The target is a protein from Chlorobiaceae annotated as ABC transporter related, possibly a single domain of it.

Target sequence: MNCITLKDLHFSYPGTINVFSGLDMQIKDGEKAGITGTNGAGKSTLFLLLMGLLKPQCGTISLWNQSMKTEQDFKQARLKTGFLFQDPDDQLFCPSVEEDIAFALLNRGVRKDEALRKVDAICDRFAIGHLRKRVPFHLSWGQKRLVSLAGILITQPELLLLDEPTAGADERVVSTIVEYLGSYGGTVIISSHDRDFLAATCSSHYHLQESRFESVH

Starting nanobody, numbered sequentially along the chain: DVQLVESGGGLVQPGGSLRLSCAASGRTISDDSMGWFRQAPGKAREFVVAINAFGATRDAVSLEGRFTISRDNAKNTVYLQINSLRPEDTAVYYCASIVGLGFVLSSNAEYYQYWGQGTLVTVSS

Predicted starting complex, target first:
């Protein structure tokens, strides 16, 4: 059963050469997939297409065997998806870490007391409880990374899209991410230049180049 | 057919102020993240400021707080207040939107799905 299927996908930014010209891609439920490729190969563009932030010119995107034809389709899929943006400042905007981590639960109508109990649990898991009252903008890059991860993981997504998750992170932050992914049962796609990280977290490895998504061994 | 139309550009004196407007049509922008970008002659387009659907803002640090974004959802319009204008602020200013992820506050132009035609601001030397 596939989590993600792309068929004949075409995409270009206005006024540029096509980023994808007939991309085909399949990722199975529960797969831990690492993606490599040169800068400009379309790794971040791929994630934006999967999130519905970019619209392909041609081809189809299917998530959990459902074709993504409308914004409502993507809206429903995003409820089951966690996306870690490459720049954590893109998704951290609340006055405190605690509020940022709770945001997705509160936005879905979870009662505040229940949301805070879940914040307690994930902060303990990531050893970031001491950061809860801090202003997220003032955190180190690695701290922002863990806070961002906590905020997307607190809803227990079925799909994780991780864009350069170890960039700017020290060894402790990397180890925390590796440990979490080792126990995570859902589908993961990681774009990273860190080969050791991909080897420690992913069981399948792919190369994205010239509109081709091919296994690497 | 989403359209963003900027207005309010023109010639201003150094030290002056200017307010740009971005009127949206074809969709209600209350759930969208909105941003302003600019492009000076011969330069790359650069991020100025953004506002998310929840009222949080992010600005380019290099602009030293001189640029303020606001939104009026009842008018389906976003504003850019530019203060203490300098000759280097001369540029075409573009309004842009992120649809579908209204919490996002991004300086990355690739995230923005819809763009206006731009309005020219010229600061005399």
């Amino acid at each position: 059963m596939n989590c993600i299927t792309l068929k004949d996908l075409h995409f270009s930014y206005p006024g540029t050469i096509n980023v994808f010209s007939g991309l085909d891609m399949q990722i199975k439920d529960g797969e831990k997939a690492g993606i490599t490729g040169t800068n400009g190969a379309g790794k971040s563009t791929l994630f934006l297409l999967l999130m519905g932030l970019l619209k392909p010119q041609c081809g189809t995107i299917s998530l959990w065997n459902q074709s993504m034809k409308t914004e409502q389709d993507f809206k429903q899929a995003r409820l089951k998806t966690g996306f870690l943006f490459q720049d954590p400042d893109d998704q951290l905007f609340c006055p405190s870490v605690e509020e940022d981590i709770a945001f997705a639960l509160l936005n879905r109508g979870v009662r505040k007391d229940e949301a805070l109990r879940k914040v307690d649990a994930i902060c303990d898991r990531f050893a970031i409880g001491h950061l809860r009252k801090r202003v997220p903008f003032h955190l180190s890059w690695g701290q922002k990374r863990l806070v961002s991860l906590a905020g997307i993981l607190i809803t227990q997504p079925e799909l994780l899209l991780l864009d350069e998750p170890t960039a700017g992170a020290d060894e402790r932050v990397v180890s925390t991410i590796v440990e979490y992914l080792g126990s995570y049962g859902g589908t993961v796609i990681i774009s990273s230049h860190d080969r050791d990280f991909l080897a420690a977290t992913c069981s399948s490895h792919y190369h994205l180049q010239e509109s081709r998504f091919e296994s690497v061994h | 057919d989403v359209q963003l139309v900027e207005s309010g550009g023109g010639l201003v004196q150094p030290g002056g102020s200017l307010r740009l407007s971005c009127a949206a049509s074809g969709r209600t922008i209350s759930d969208d993240s909105m941003g302003w970008f600019r492009q000076a002659p011969g330069k790359a387009r650069e991020f100025v400021v953004a506002i998310n659907a929840f009222g949080a803002t992010r600005d380019a640090v290099s602009l030293e707080g001189r640029f303020t974004i606001s939104r009026d959802n009842a008018k389906n319009t976003v504003y850019l207040q530019i203060n203490s204008l300098r000759p280097e602020d001369t540029a075409v200013y573009y309004c842009a939107s992120i649809v579908g992820l209204g919490f996002v506050l991004s300086s990355n132009a690739e995230y923005y799905q819809y763009w206006g035609q731009g309005t020219l601001v010229t600061v005399s030397s």

All structures and binding outcomes here are computed, not measured.

The first mutant changes the binder's Phe103 to His and Val104 to Ala, both in CDR3. Phe103 rests against the target's Phe85, Gln91, Phe93 and Phe103, and Val104 against its Phe85. Compared with the starting design, predicted binding is worse. Ala104 still reaches Phe85, but His103 keeps only the target's Phe103, and the binder's Phe54 and Leu101 also lose contacts. Smaller or more polar side chains probably cover this aromatic surface less well.

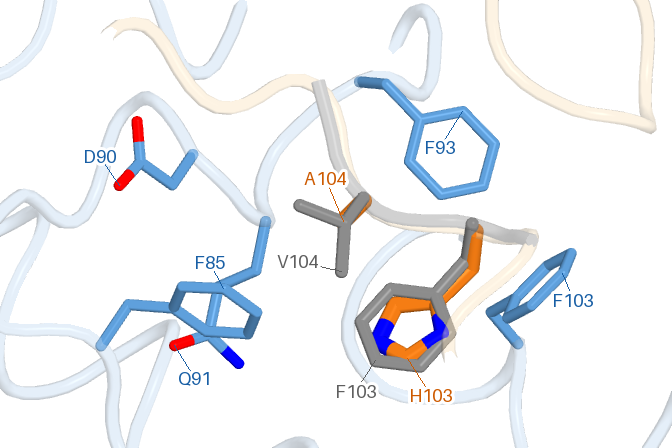
Phe103 to His and Val104 to Ala near the target's Phe85, Phe93 and Phe103, with old side chains gray, new ones orange and target residues blue. These views use one predicted model apiece and draw its polar contacts as dashes; only those that persist from model to model count as bonds in the text.

Next come Arg58 to Gln in CDR2 and Leu101 to Ala in CDR3. Arg58 forms salt bridges with the target's Asp87 and Asp90, while Leu101 lies against its Met51, Leu53 and Arg78. This mutant is probably far looser than the starting design. No reliable bound arrangement emerges. Losing the charge, the hydrophobic bulk or both could be responsible.

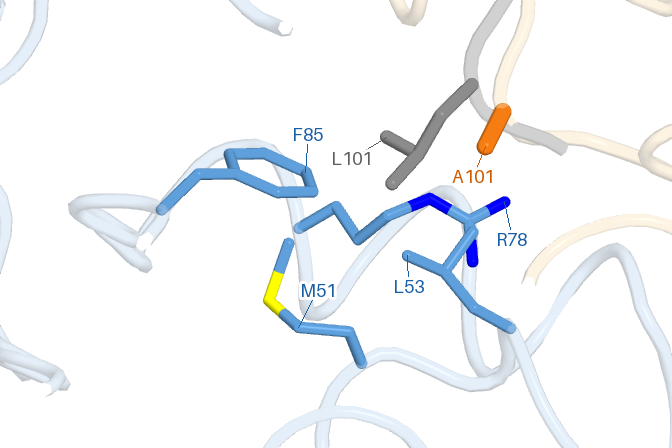
Leu101 to Ala beside the target's Met51, Leu53, Arg78 and Phe85.

Now take Val104 to His alone, where the valine touches the target's Phe85. If you make this mutation, predicted binding drops sharply. The binder cannot be placed with confidence, which suggests that a larger, polar ring suits this spot poorly.

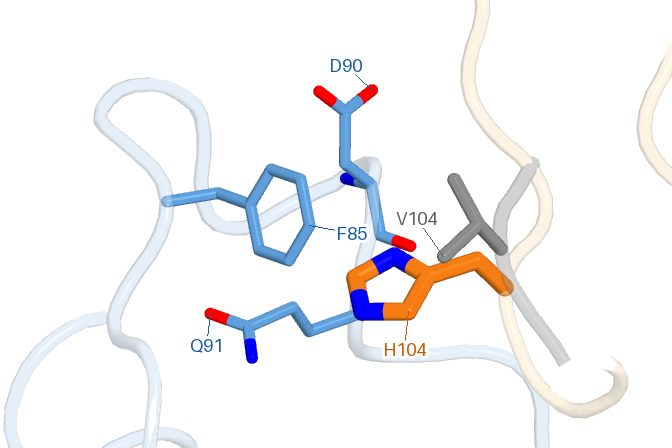
Val104 to His near the target's Phe85, Asp90 and Gln91.

Val104 to His is then paired with Glu110 to Ile, at a CDR3 position that contacts the target's Tyr13. With these mutations, the binder is expected to hold the target less firmly than the starting design does. His104 touches Phe85 and hydrogen-bonds to the target's Asp90, Ile110 stays on Tyr13, and the binder's Phe54 and Ser106 lose some packing. The contacts do not explain why the pair suffers less than His104 alone.

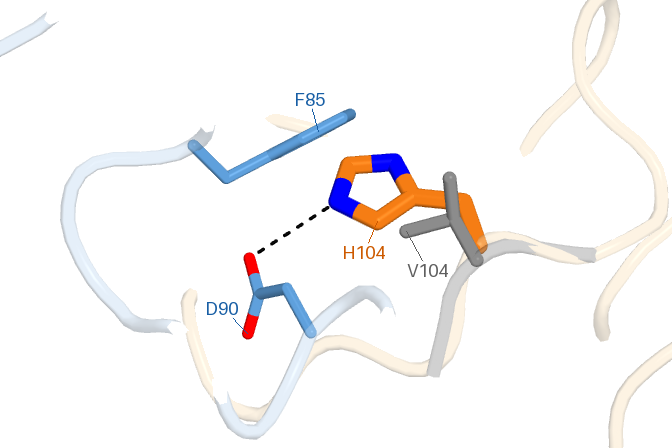
Val104 to His beside the target's Phe85 and Asp90.

Tyr111 to Phe removes a hydroxyl in CDR3. The tyrosine packs against the target's Leu48, Phe85 and Asp90, and hydrogen-bonds to that aspartate. The change leaves predicted affinity about the same, so the starting design stays. Phe111 keeps Leu48 and Phe85 but loses Asp90, implying that the hydroxyl adds little.

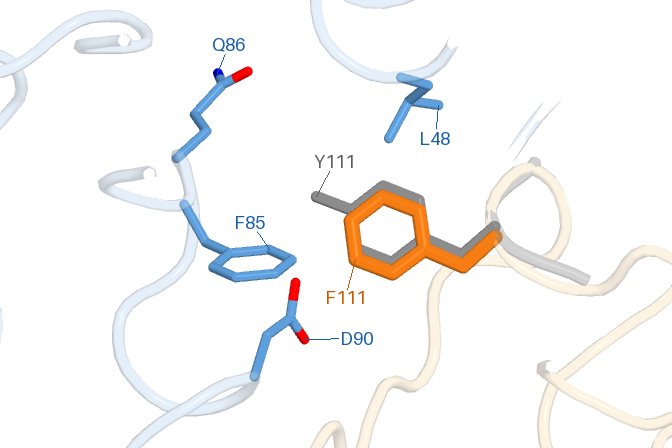
Tyr111 to Phe among the target's Leu48, Phe85, Gln86 and Asp90.

The next mutant combines Phe103 to Leu with Ser106 to Asp. The binder's Phe103 sits among the target's aromatic rings, and Ser106 hydrogen-bonds to the target's Asp90. Predicted binding worsens greatly. There is no dependable complex to inspect, but a new carboxylate could repel Asp90, and leucine may be a poor substitute for a flat ring.

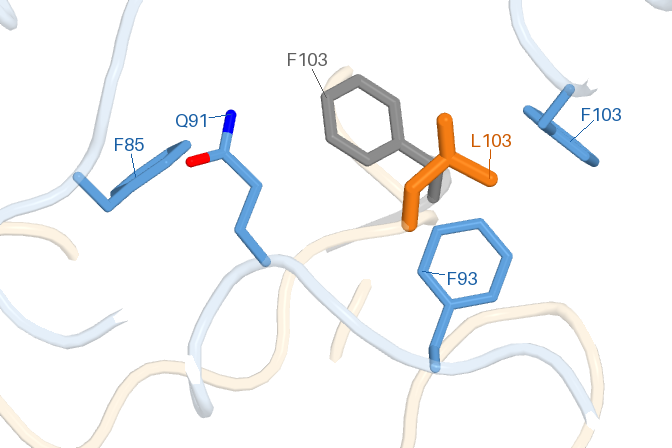
Phe103 to Leu near the target's Phe85, Gln91, Phe93 and Phe103.

Consider Leu101 to Tyr with Gln113 to Ala. Leu101 contacts the target's Met51, Leu53 and Arg78, and Gln113, also in CDR3, hydrogen-bonds to the backbone of its Gly52 and Leu53. Against the starting design, the computed result is better, making this the best design so far. Tyr101 keeps the leucine's partners and adds Phe85. Ala113 gives up the hydrogen bonds, while the binder's Ile98 now meets Leu53. Fuller hydrophobic packing is a plausible cause, though neither mutation is tested alone.

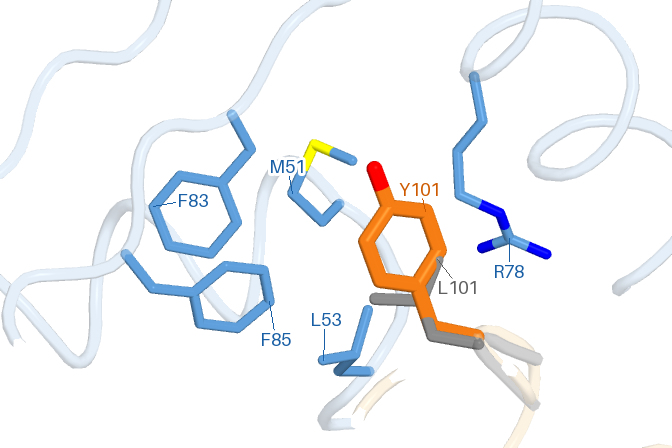
Leu101 to Tyr among the target's Met51, Leu53, Arg78, Phe83 and Phe85.

On this new background come Arg27 to Ile and Tyr111 to Gly. Arg27, in CDR1, forms a salt bridge with the target's Glu71, and Tyr111 covers its Leu48, Phe85 and Asp90. The mutant is predicted to be much looser than the best design so far. Ile27 makes no lasting contact, Gly111 only grazes Leu48, and the binder's Ile98, Phe103 and Ser106 lose packing. Removing the ring probably leaves a gap, but the lost salt bridge may matter too.

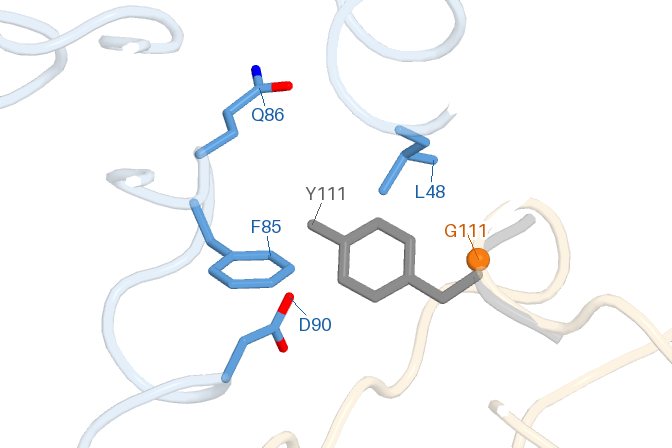
Tyr111 to Gly near the target's Leu48, Phe85, Gln86 and Asp90.

Arg27 to Ser and Arg58 to Tyr replace the binder's partners for the target's Glu71 and for its Asp87 and Asp90, respectively. Make both mutations and modelled binding falls steeply. Neither new residue engages the target consistently. These acidic patches seem to favor arginine, although the blame cannot be divided between the positions.

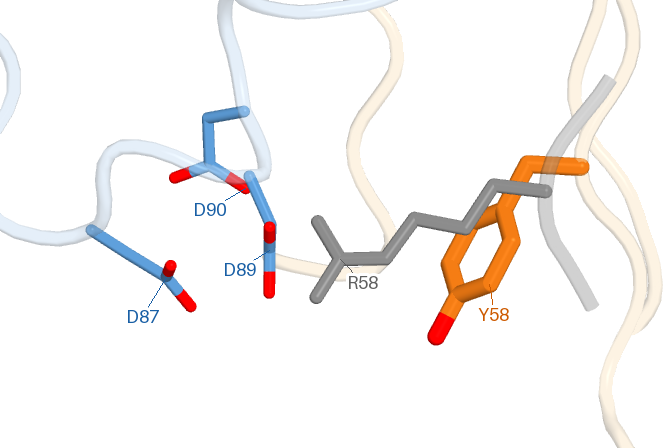
Arg58 to Tyr facing the target's Asp87, Asp89 and Asp90.

Val99 to Met alters a CDR3 residue that only brushes the target's Gly52, Leu53 and Glu71. With it, the binder is expected to grip more firmly than the best design so far, and the mutation is carried forward. Met99 packs against the target's Leu53, Leu54, Lys55 and Glu71. The binder's Tyr114 gains a hydrogen bond to Lys55, while its Phe103 leaves Phe85. The longer, flexible side chain apparently fills space that valine cannot reach.

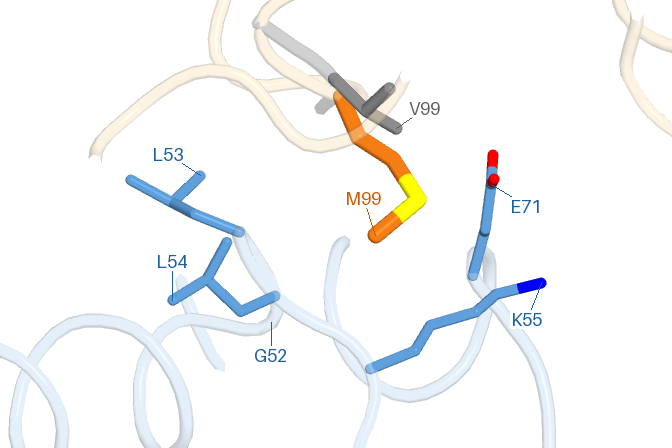
Val99 to Met beside the target's Leu53, Leu54, Lys55 and Glu71.

Next are Phe54 to Met and Glu110 to Tyr. Phe54, in CDR2, now lies against the target's Phe103 and Asn107, and Glu110 against its Tyr13. Together the mutations barely alter predicted affinity and are not kept. Met54 contacts the target's Phe93 and Phe103, and Tyr110 remains on Tyr13. Both positions may be tolerant, unless their effects cancel.

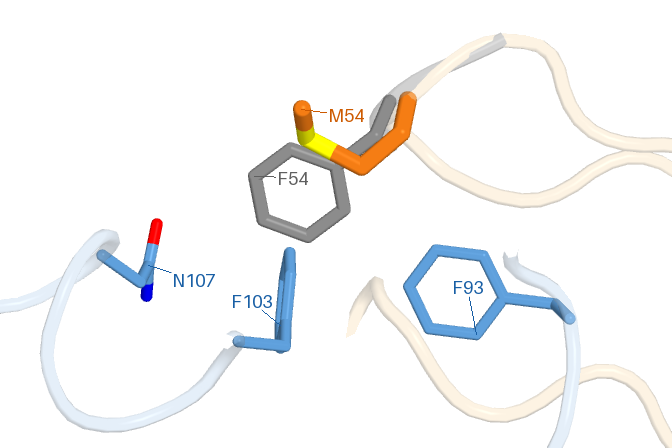
Phe54 to Met near the target's Phe93, Phe103 and Asn107.

Leu105 to Ile and Ser107 to Lys both lie in CDR3 near the target's Asp90. Leu105 shares a backbone-to-backbone hydrogen bond with it, and Ser107 scarcely touches it. Predicted binding improves, and this becomes the best design so far. Ile105 keeps the backbone bond, and Lys107 only skims Asp87 and Asp90. The binder's Arg58 trades its salt bridges for hydrogen bonds to the backbone of the target's Asp89 and Leu92. Extra positive charge near the aspartates may help, but the contacts offer no clear explanation.

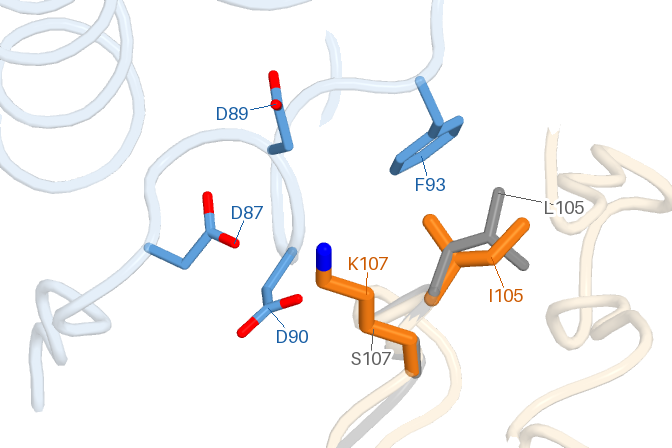
Leu105 to Ile and Ser107 to Lys near the target's Asp87, Asp89, Asp90 and Phe93.

Phe103 to Tyr adds a hydroxyl to a binder ring that now rests on the target's helical Phe103, Ala104 and Asn107. The computed result is roughly equivalent to the best design so far, which stays. Tyr103 hydrogen-bonds to Asn107 but loses Ala104, perhaps an even exchange.

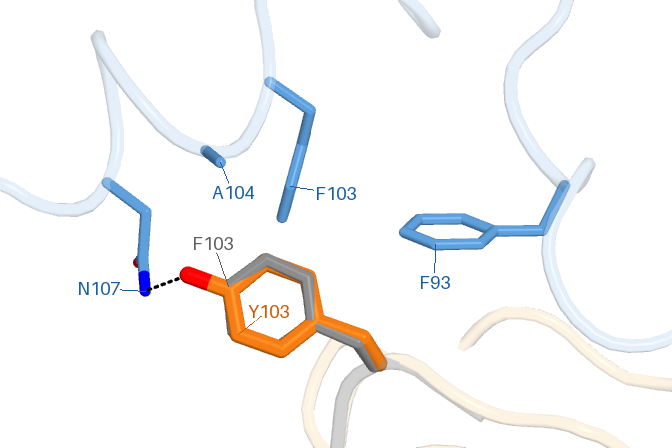
Phe103 to Tyr beside the target's Phe93, Phe103, Ala104 and Asn107.

Phe103 to Tyr, on that same helix, is also combined with Asn52 to Asp, at a CDR2 position in light contact with the target's Phe93. This mutant is probably far looser than the best design so far. No trustworthy complex is predicted. Since Tyr103 alone is tolerated, suspicion falls on Asp52, whose charge may be costly beside a nonpolar ring.

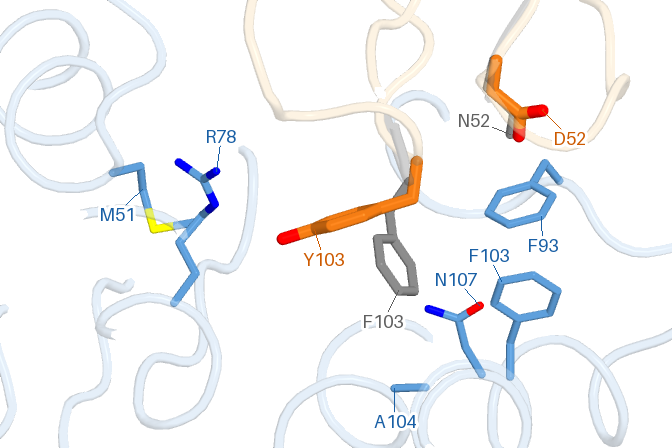
Phe103 to Tyr and Asn52 to Asp, overlaid on the earlier design's pose, with the target's Phe93, Phe103, Ala104 and Asn107.

The best design overall carries Val99 to Met, Leu101 to Tyr, Leu105 to Ile, Ser107 to Lys and Gln113 to Ala. Its interface is confidently modelled, and it is predicted to bind far better than the starting nanobody.

Final sequence: DVQLVESGGGLVQPGGSLRLSCAASGRTISDDSMGWFRQAPGKAREFVVAINAFGATRDAVSLEGRFTISRDNAKNTVYLQINSLRPEDTAVYYCASIMGYGFVISKNAEYYAYWGQGTLVTVSS

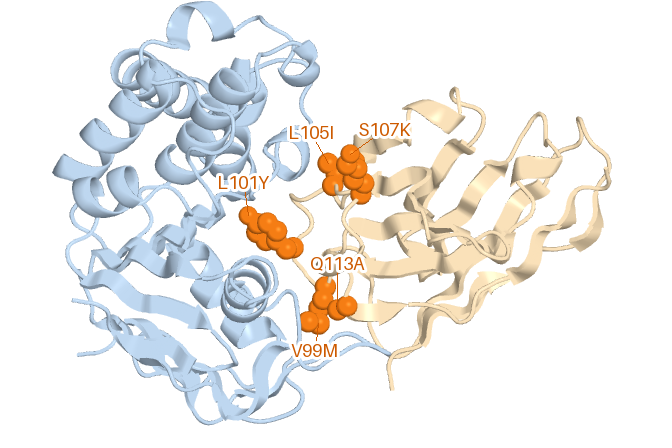
The final complex, with the target pale blue, the binder pale orange and side chains that differ from the start as orange spheres.

For this target, the predictions favor broad hydrophobic coverage by CDR3. That means methionine at binder position 99 against the target's Leu54 and Glu71, tyrosine at 101 across its Met51, Leu53, Arg78 and Phe85, and compact valine at 104 on its Phe85. Phenylalanine or tyrosine serves at binder positions 103 and 111, while 54 and 110 appear more forgiving.

Around the target's Asp90, the predictions favor the binder's backbone hydrogen bond at 105, serine at 106 and arginine at 58, with lysine at 107 a possible help. They also favor keeping the binder's Arg27 opposite the target's Glu71. They argue against histidine at 104 and, less certainly because those mutations come in pairs, against aspartate at 52 or 106, leucine or histidine at 103, and stripping the large side chains from 101 or 111.